# Mutating a minibinder against a DUF4440 domain

The binder covered a surface of mixed character on its target, a DUF4440 domain-containing protein from Asteroidea: one face of a helix, the strands beside it and nearby loops, with charged residues bordering a hydrophobic patch.

Target sequence, possibly a single domain of the protein: MSELRQAIDKQNAEFEKHFAANDMEALKKLYTDDCRLMPHGKDTQIGSQSIPEIFGEVIKAGGTSLSLVADEVGPLGPVGTGDMVFERGHYKFSKPDGSAFAVGKHVVIWKKTSEGYKLYIDIFNDN

Starting minibinder, 94 residues: MSLSLRVEDWKELLRKVEERMDSKGKGLLTPEEKREARRVIEEFVKEFNKLSPEEKKEFLKKFKDRVSEEYPGELWLVVAIHLFLNEVEEELNR

The predicted pose of the binder on its target:
């Protein structure tokens, strides 16, 4: 497992943890303030202010836990900088009883910050 | 005690769900998703209204599971339908 892959897996684990705890402010902090959220069927949303409302609706509907799996991780831009990292992956929201609520796939561009990698561009869509 | 979902009642409830998702998610439902949600909800209501009071709670629970099984990759559609069904469930428990 590459160093980049381990870093992204750690951040995805934090995402899963904060989502399961319904800690939307902590979830928002995993994104850069100027992130680009690209949900299926919508124009790009600029800024992390929408994160609590969007993921809060999923929890309210009954999708109360989340599994995030990075399928591919690699560097973007000049070799060795690590400033930007791509991730191709998939997600599953589950109900309290563990059964599936909804599934999909994503591409994320991660940006290196002084606090570690944060989600900068997050495009996700249903299967 | 016996809940029956008339056309005006379930359409108003669906309108409220759509408004919620539009205001909070800045249009999380596409027009196509709104149409499909309406079709699925019409199917639910038709069957729900035929059932005895005792059968309605179990049917609602099973219908929520069926939606996730039939539309596993349709996150916002599943969210919208479940928000609607949760409101019906709340009314049943009142």

The patch included target I54, V58 and A61 on the helix and F93, F101, A102 and F124 on the strands. The binder's fourth helix lay against it, while its first and third helices and its loops reached the margins.

All structures and outcomes here were computed, not measured. Each step mutated the incumbent, the best design up to that point, and was compared with it.

## 1. R20L/E74W/V78P

In simulations of the complex, R20L/E74W/V78P bound far less favorably than the incumbent, the starting design. No reliable pose emerged. Leucine could not keep binder R20's salt bridge to target E57, tryptophan added bulk near target D126, and proline may have distorted the helix where binder V78 met target F101.

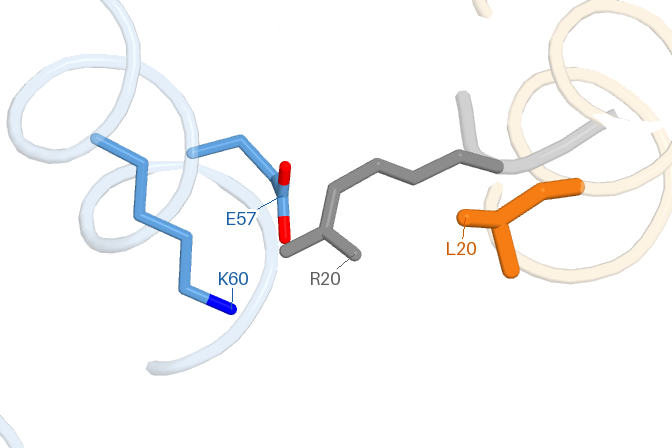
R20L near target E57 and K60, with the old side chain gray, the new one orange and target residues blue. Only one of the repeated predictions is pictured each time, with dashes for its possible hydrogen bonds; the text follows the consensus of the predictions, so the two can differ.

## 2. L28Y/P72I/W76I

In the L28Y/P72I/W76I variant, predicted recognition of the target was much poorer. Its placement was uncertain. Binder L28 had grazed target K42 and I54, binder P72 had shared a backbone hydrogen bond with target V103, and binder W76 had covered target I54, V58 and F124. Shrinking the tryptophan may have cost hydrophobic packing, though it was not tested alone.

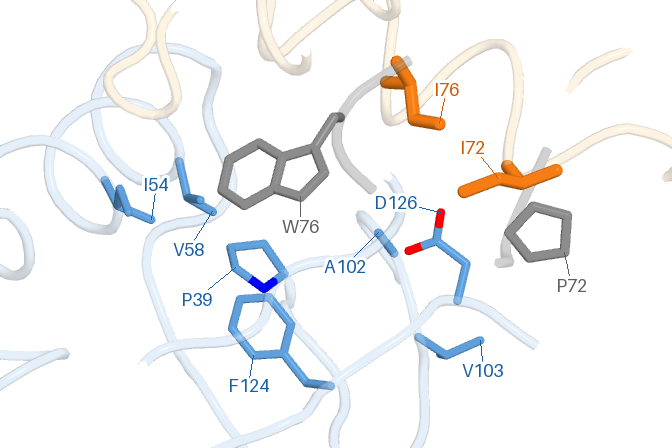
W76I and P72I, overlaid on the earlier pose, near target I54, V58, V103 and F124.

## 3. G73Y/E74K

The computed call for G73Y/E74K was that binding fell sharply. The model found no dependable arrangement. Lysine removed the like-charge pairing of binder E74 with target D126, but tyrosine replaced a loop glycine that skimmed target V103, D126 and N127. That loop may have needed glycine's small size or flexibility.

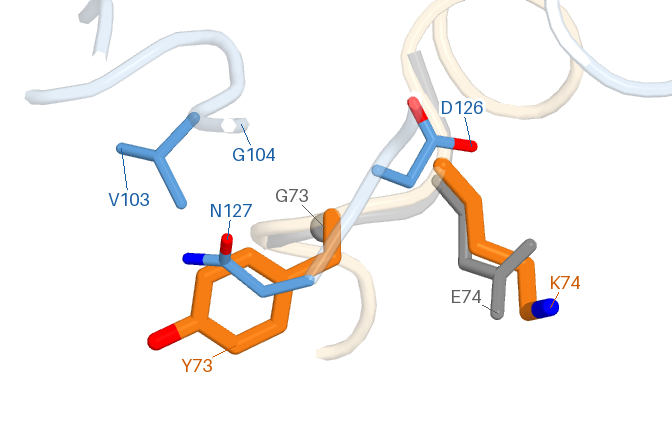
G73Y and E74K, overlaid on the earlier pose, near target V103, D126 and N127.

## 4. G73W/V79D

Modelled with the target, G73W/V79D bound far less favorably than the incumbent. The pose was unresolved. Besides enlarging the same glycine, this step put a charge where binder V79 had nestled among target E57, V58, A61 and F101. Burying aspartate beside a glutamate was plausibly costly.

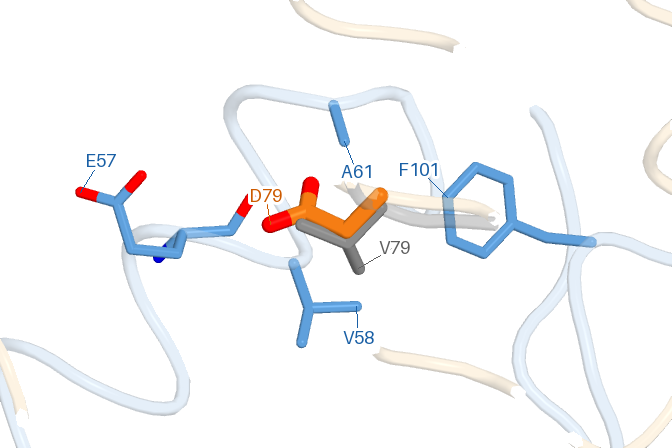
V79D, overlaid on the earlier pose, among target E57, V58, A61 and F101.

## 5. K26Y/L28Q

With K26Y/L28Q, predicted recognition was much weaker. No convincing complex formed. Binder K26 had only brushed target Q45, and binder L28 target K42 and I54, so the old contacts did little to explain the loss.

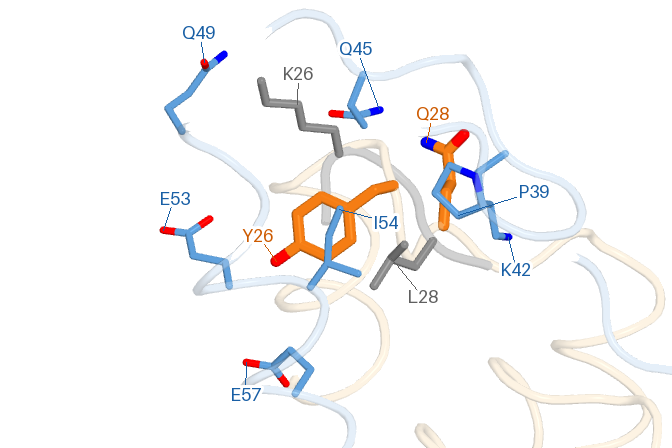
K26Y and L28Q near target K42, Q45 and I54.

## 6. G27N/L28Y/N86F

For G27N/L28Y/N86F, expected binding was far down. The binder could not be placed reliably. Binder G27 and L28 had lain lightly against target K42, while binder N86 had hydrogen-bonded to the backbone of target K60. Phenylalanine's side chain cannot make that bond, but the loop mutations could equally have been responsible.

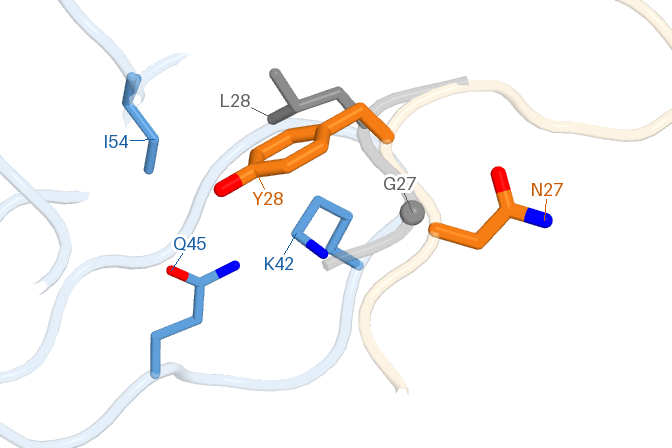
L28Y and G27N, overlaid on the earlier pose, near target K42, Q45 and I54.

## 7. K26Q/G73W/E74Y

In simulation, K26Q/G73W/E74Y bound much less favorably than the incumbent. Again the pose was indefinite. Glutamine altered a marginal contact with target Q45, and two aromatics entered the binder loop facing target D126. Every replacement of binder G73 had fared badly, although always alongside other mutations.

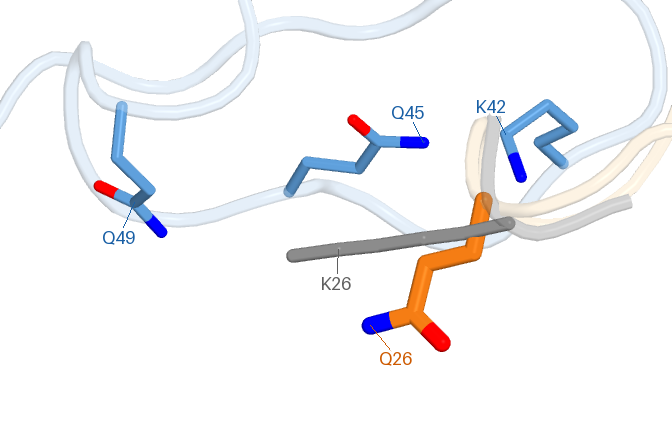
K26Q, overlaid on the earlier pose, near target K42, Q45 and Q49.

## 8. M21L/E74K/V78I

In the M21L/E74K/V78I variant, predicted recognition was better. Binder L21 rested against target E57, where methionine had made no lasting contact. Binder K74 turned a likely repulsion from target D126 into a salt bridge, and binder I78 extended valine's contact with target F101 to A102. Binder G27 also gained a backbone hydrogen bond to target K42, and binder L28 met target P39.

All three mutations were carried forward, with none individually credited. The result suggested that G73Y, rather than E74K, had been the trouble in step 3.

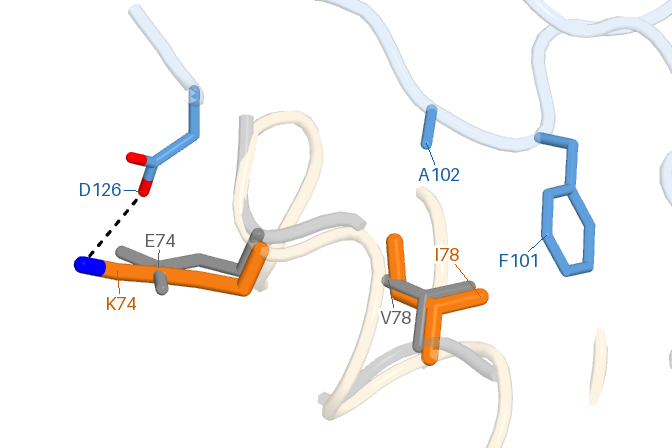
V78I and E74K near target F101, A102 and D126.

## 9. G25Y/W76V

The modelled call for G25Y/W76V was a steep drop in binding. No trustworthy pose was obtained. Binder G25 had hydrogen-bonded through its backbone to target Q45, in a loop conformation tyrosine might not tolerate. Valine was also too short to match binder W76's reach across target I54, V58 and F124.

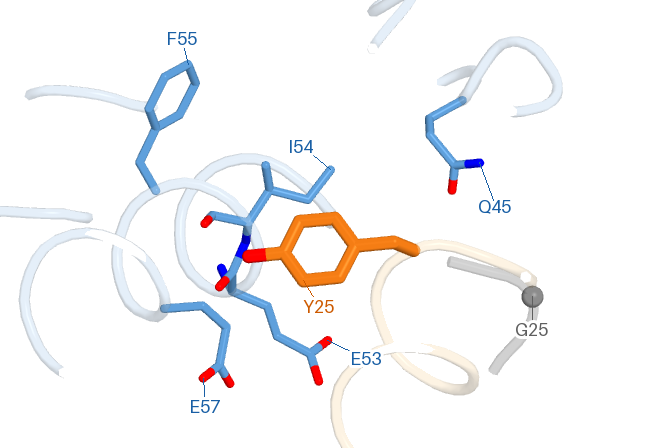
G25Y, overlaid on the earlier pose, near target Q45, E53, I54 and E57.

## 10. R20H/L28E

In the simulated complex, R20H/L28E bound far less favorably than the incumbent. Its position remained uncertain. Histidine, shorter and mostly neutral, was a doubtful substitute for binder R20 opposite target E57. Glutamate put a charge where binder L28 had leaned on target P39. Either could have mattered.

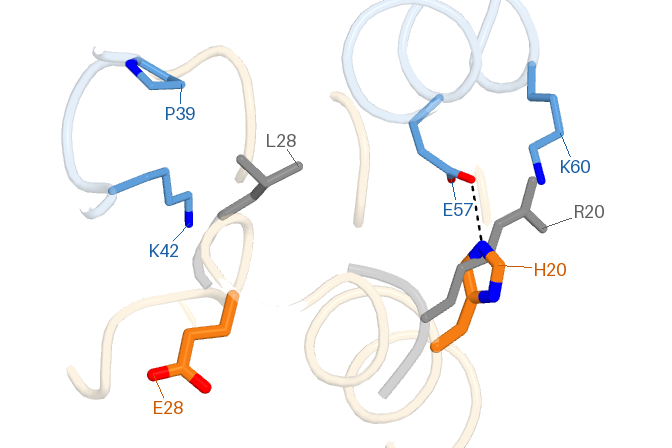
R20H and L28E near target P39, K42, E57 and K60.

## 11. K24I

With K24I, predicted recognition was poorer. Binder K24 had had no steady partner, whereas isoleucine settled against target E53, I54 and E57. However, binder L28 lost target P39 and binder W76 lost target F124. The local gain seemed to have come at the expense of packing elsewhere, and the mutation was not kept here.

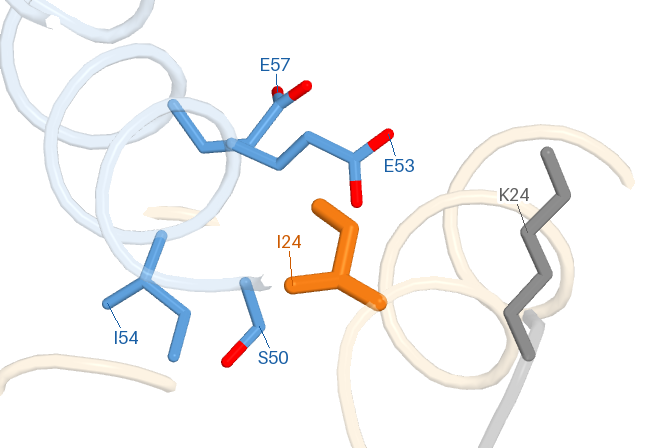
K24I near target S50, E53, I54 and E57, with the old binder overlaid on the new pose.

## 12. S68I

For S68I, computed binding was up. In the binder's third helix, serine had touched target F101 and hydrogen-bonded to its backbone. Isoleucine gave up that bond but lay against both F101 and target K95, probably suiting the aromatic ring and the lysine's hydrocarbon stem.

Binder H82 gained a hydrogen bond to the backbone of target A61. Binder G27 and P72 lost their backbone bonds to target K42 and V103, and binder I78 left target A102. S68I joined the incumbent despite these losses.

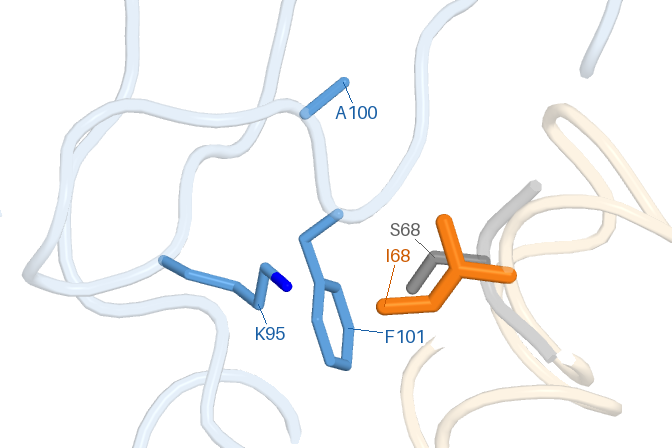
S68I near target K95, A100 and F101.

## 13. L28Y

In simulations, L28Y bound far less favorably than the incumbent. Binder L28 had by now come to rest on target K42. Tyrosine kept that contact and added target I54, while binder K26 picked up packing with target Q45. These gains did not explain the outcome, but the mutation's cost in isolation made it a suspect in steps 2 and 6.

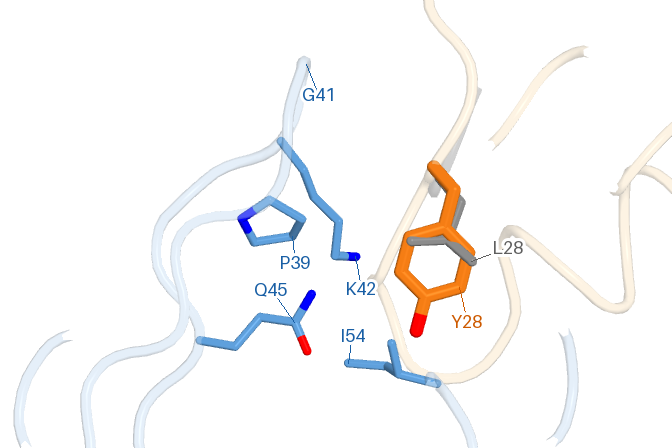
L28Y near target P39, K42, Q45 and I54.

## 14. R20F

In the R20F variant, modelled recognition was much poorer. Phenylalanine still touched target E57 but could not form arginine's salt bridge. That pairing apparently outweighed any repulsion between binder R20 and target K60, consistent with the leucine and histidine variants.

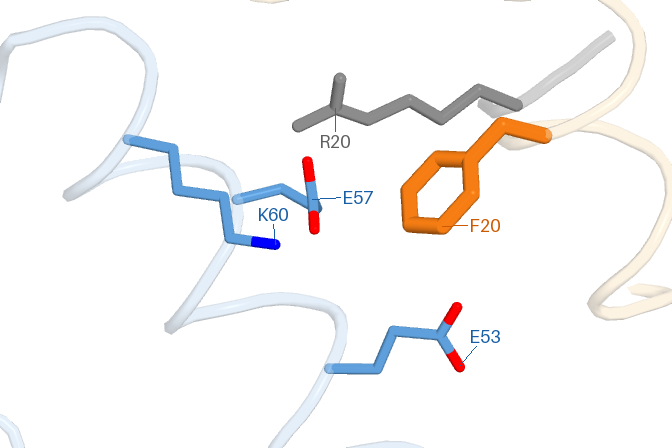
R20F near target E53, E57 and K60.

## 15. L28N

The prediction for L28N was that binding went far down. Asparagine contacted target K42 just as leucine had, so the contacts offered no explanation. With tyrosine, glutamine and glutamate variants also faring badly, leucine's shape and hydrophobicity may have helped organize this binder loop.

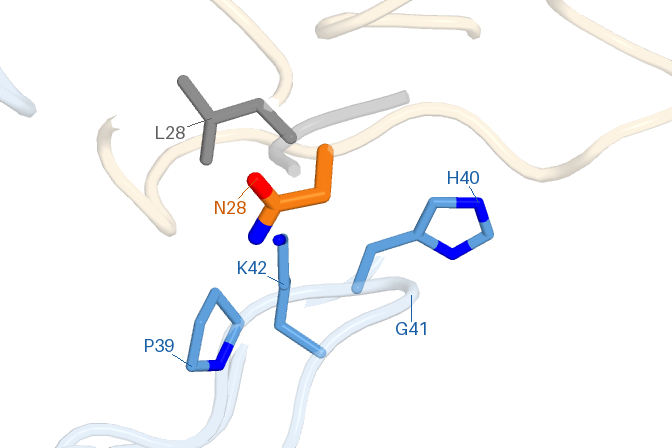
L28N near target P39, H40, G41 and K42.

## 16. K24I/N93D

Modelled with the target, K24I/N93D bound far more favorably than the incumbent. Binder K24 had only grazed target Q45; isoleucine again lay against target E53, I54 and E57. Binder G25 gained a backbone hydrogen bond to target S50, while binder R20 stopped packing against target E57 but kept the salt bridge. Binder position 93, near the end of the fourth helix, made no steady target contact as either residue.

Both mutations were carried forward. Unlike step 11, this variant contained S68I and N93D, so the reversal could not be credited to K24I alone.

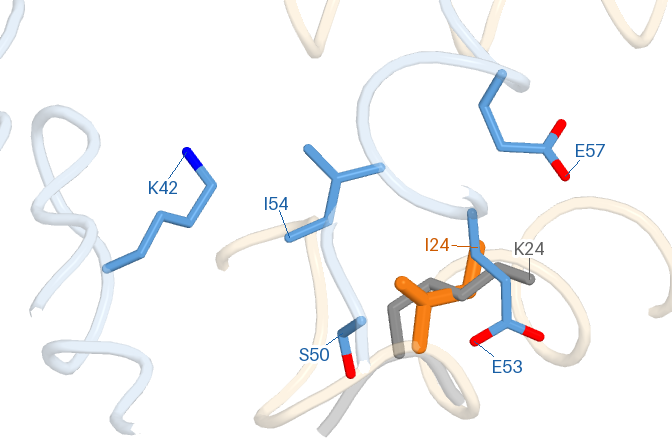
K24I near target S50, E53, I54 and E57.

## 17. L75H

With L75H, predicted recognition was much poorer. No credible pose remained. Binder L75, at the start of the fourth helix, had sat among target V58, F93, F101 and A102. A polar imidazole probably fitted badly in this hydrophobic hollow.

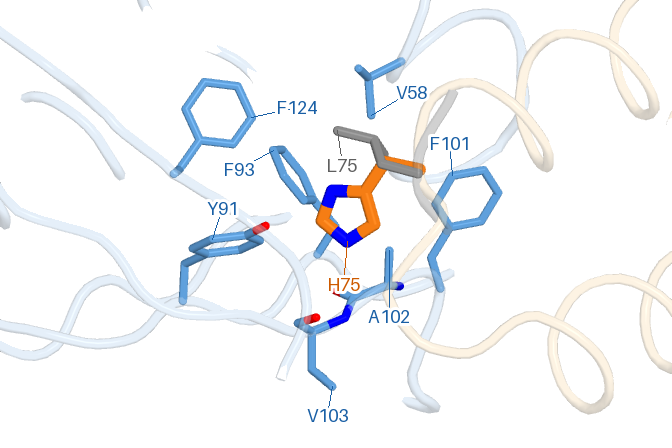
L75H, overlaid on the earlier pose, among target V58, F93, F101 and A102.

## 18. I68S

The computed call for I68S was that binding dropped sharply. Serine regained its hydrogen bond to the backbone of target F101 but lost packing with target K95. Binder R20, P72 and I78 recovered earlier contacts with target E57, V103 and A102, respectively. Meanwhile, binder G25 lost its bond to target S50, and binder K26 lost its contacts with target D43 and the bond to Q45. Together with step 12, this reversion supported isoleucine over serine here.

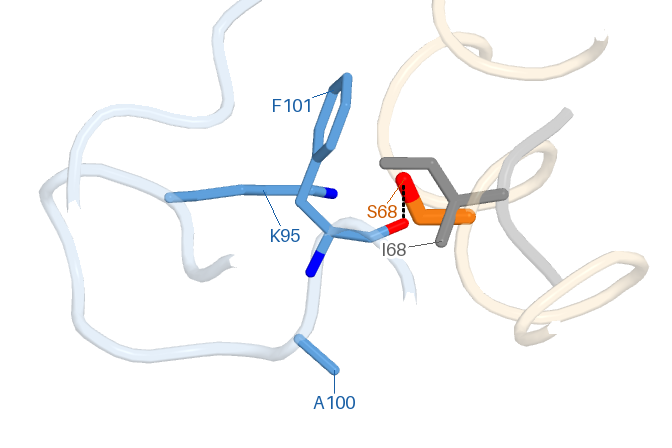
I68S near target K95, A100 and F101.

## What the predictions favored on this target

The best design came from step 16 and carried M21L/K24I/S68I/E74K/V78I/N93D. It had a confidently modelled interface and was predicted to bind far better than the start.

Final sequence: MSLSLRVEDWKELLRKVEERLDSIGKGLLTPEEKREARRVIEEFVKEFNKLSPEEKKEFLKKFKDRVIEEYPGKLWLIVAIHLFLNEVEEELDR

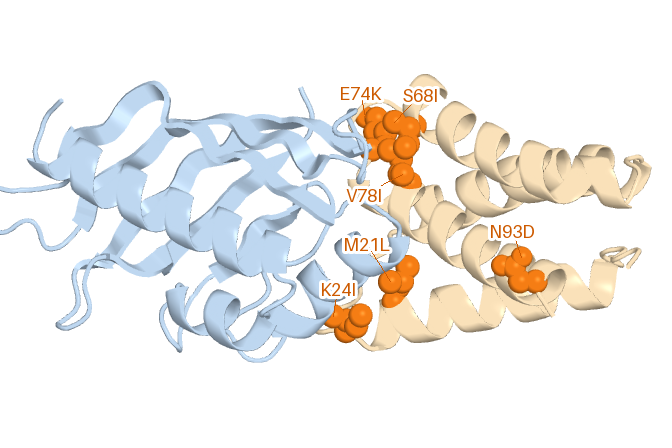
The final complex, with the target pale blue, the binder pale orange and side chains that differ from the start as orange spheres.

The predictions favored a hydrophobic center, with binder L75, W76, I78, V79, H82 and L83 covering the patch around target I54, V58, A61, F93 and F101. Binder I68 extended this cover to target K95, and binder L21 and I24 to the target helix, although the value of I24 depended on context.

At the rim, the favored design paired opposite charges: binder R20 with target E57, and likewise K74 with D126, D65 with K95 and E33 with K42. Binder H82 and N86 hydrogen-bonded to the backbone of the target helix.

Single mutations argued most clearly for keeping the binder's arginine at 20, leucine at 28 and 75, and isoleucine at 68. Combined mutations more tentatively warned against enlarging binder G25 or G73, shrinking W76, or putting proline at 78 or a charge at 79. Added contacts alone did not ensure better predicted binding.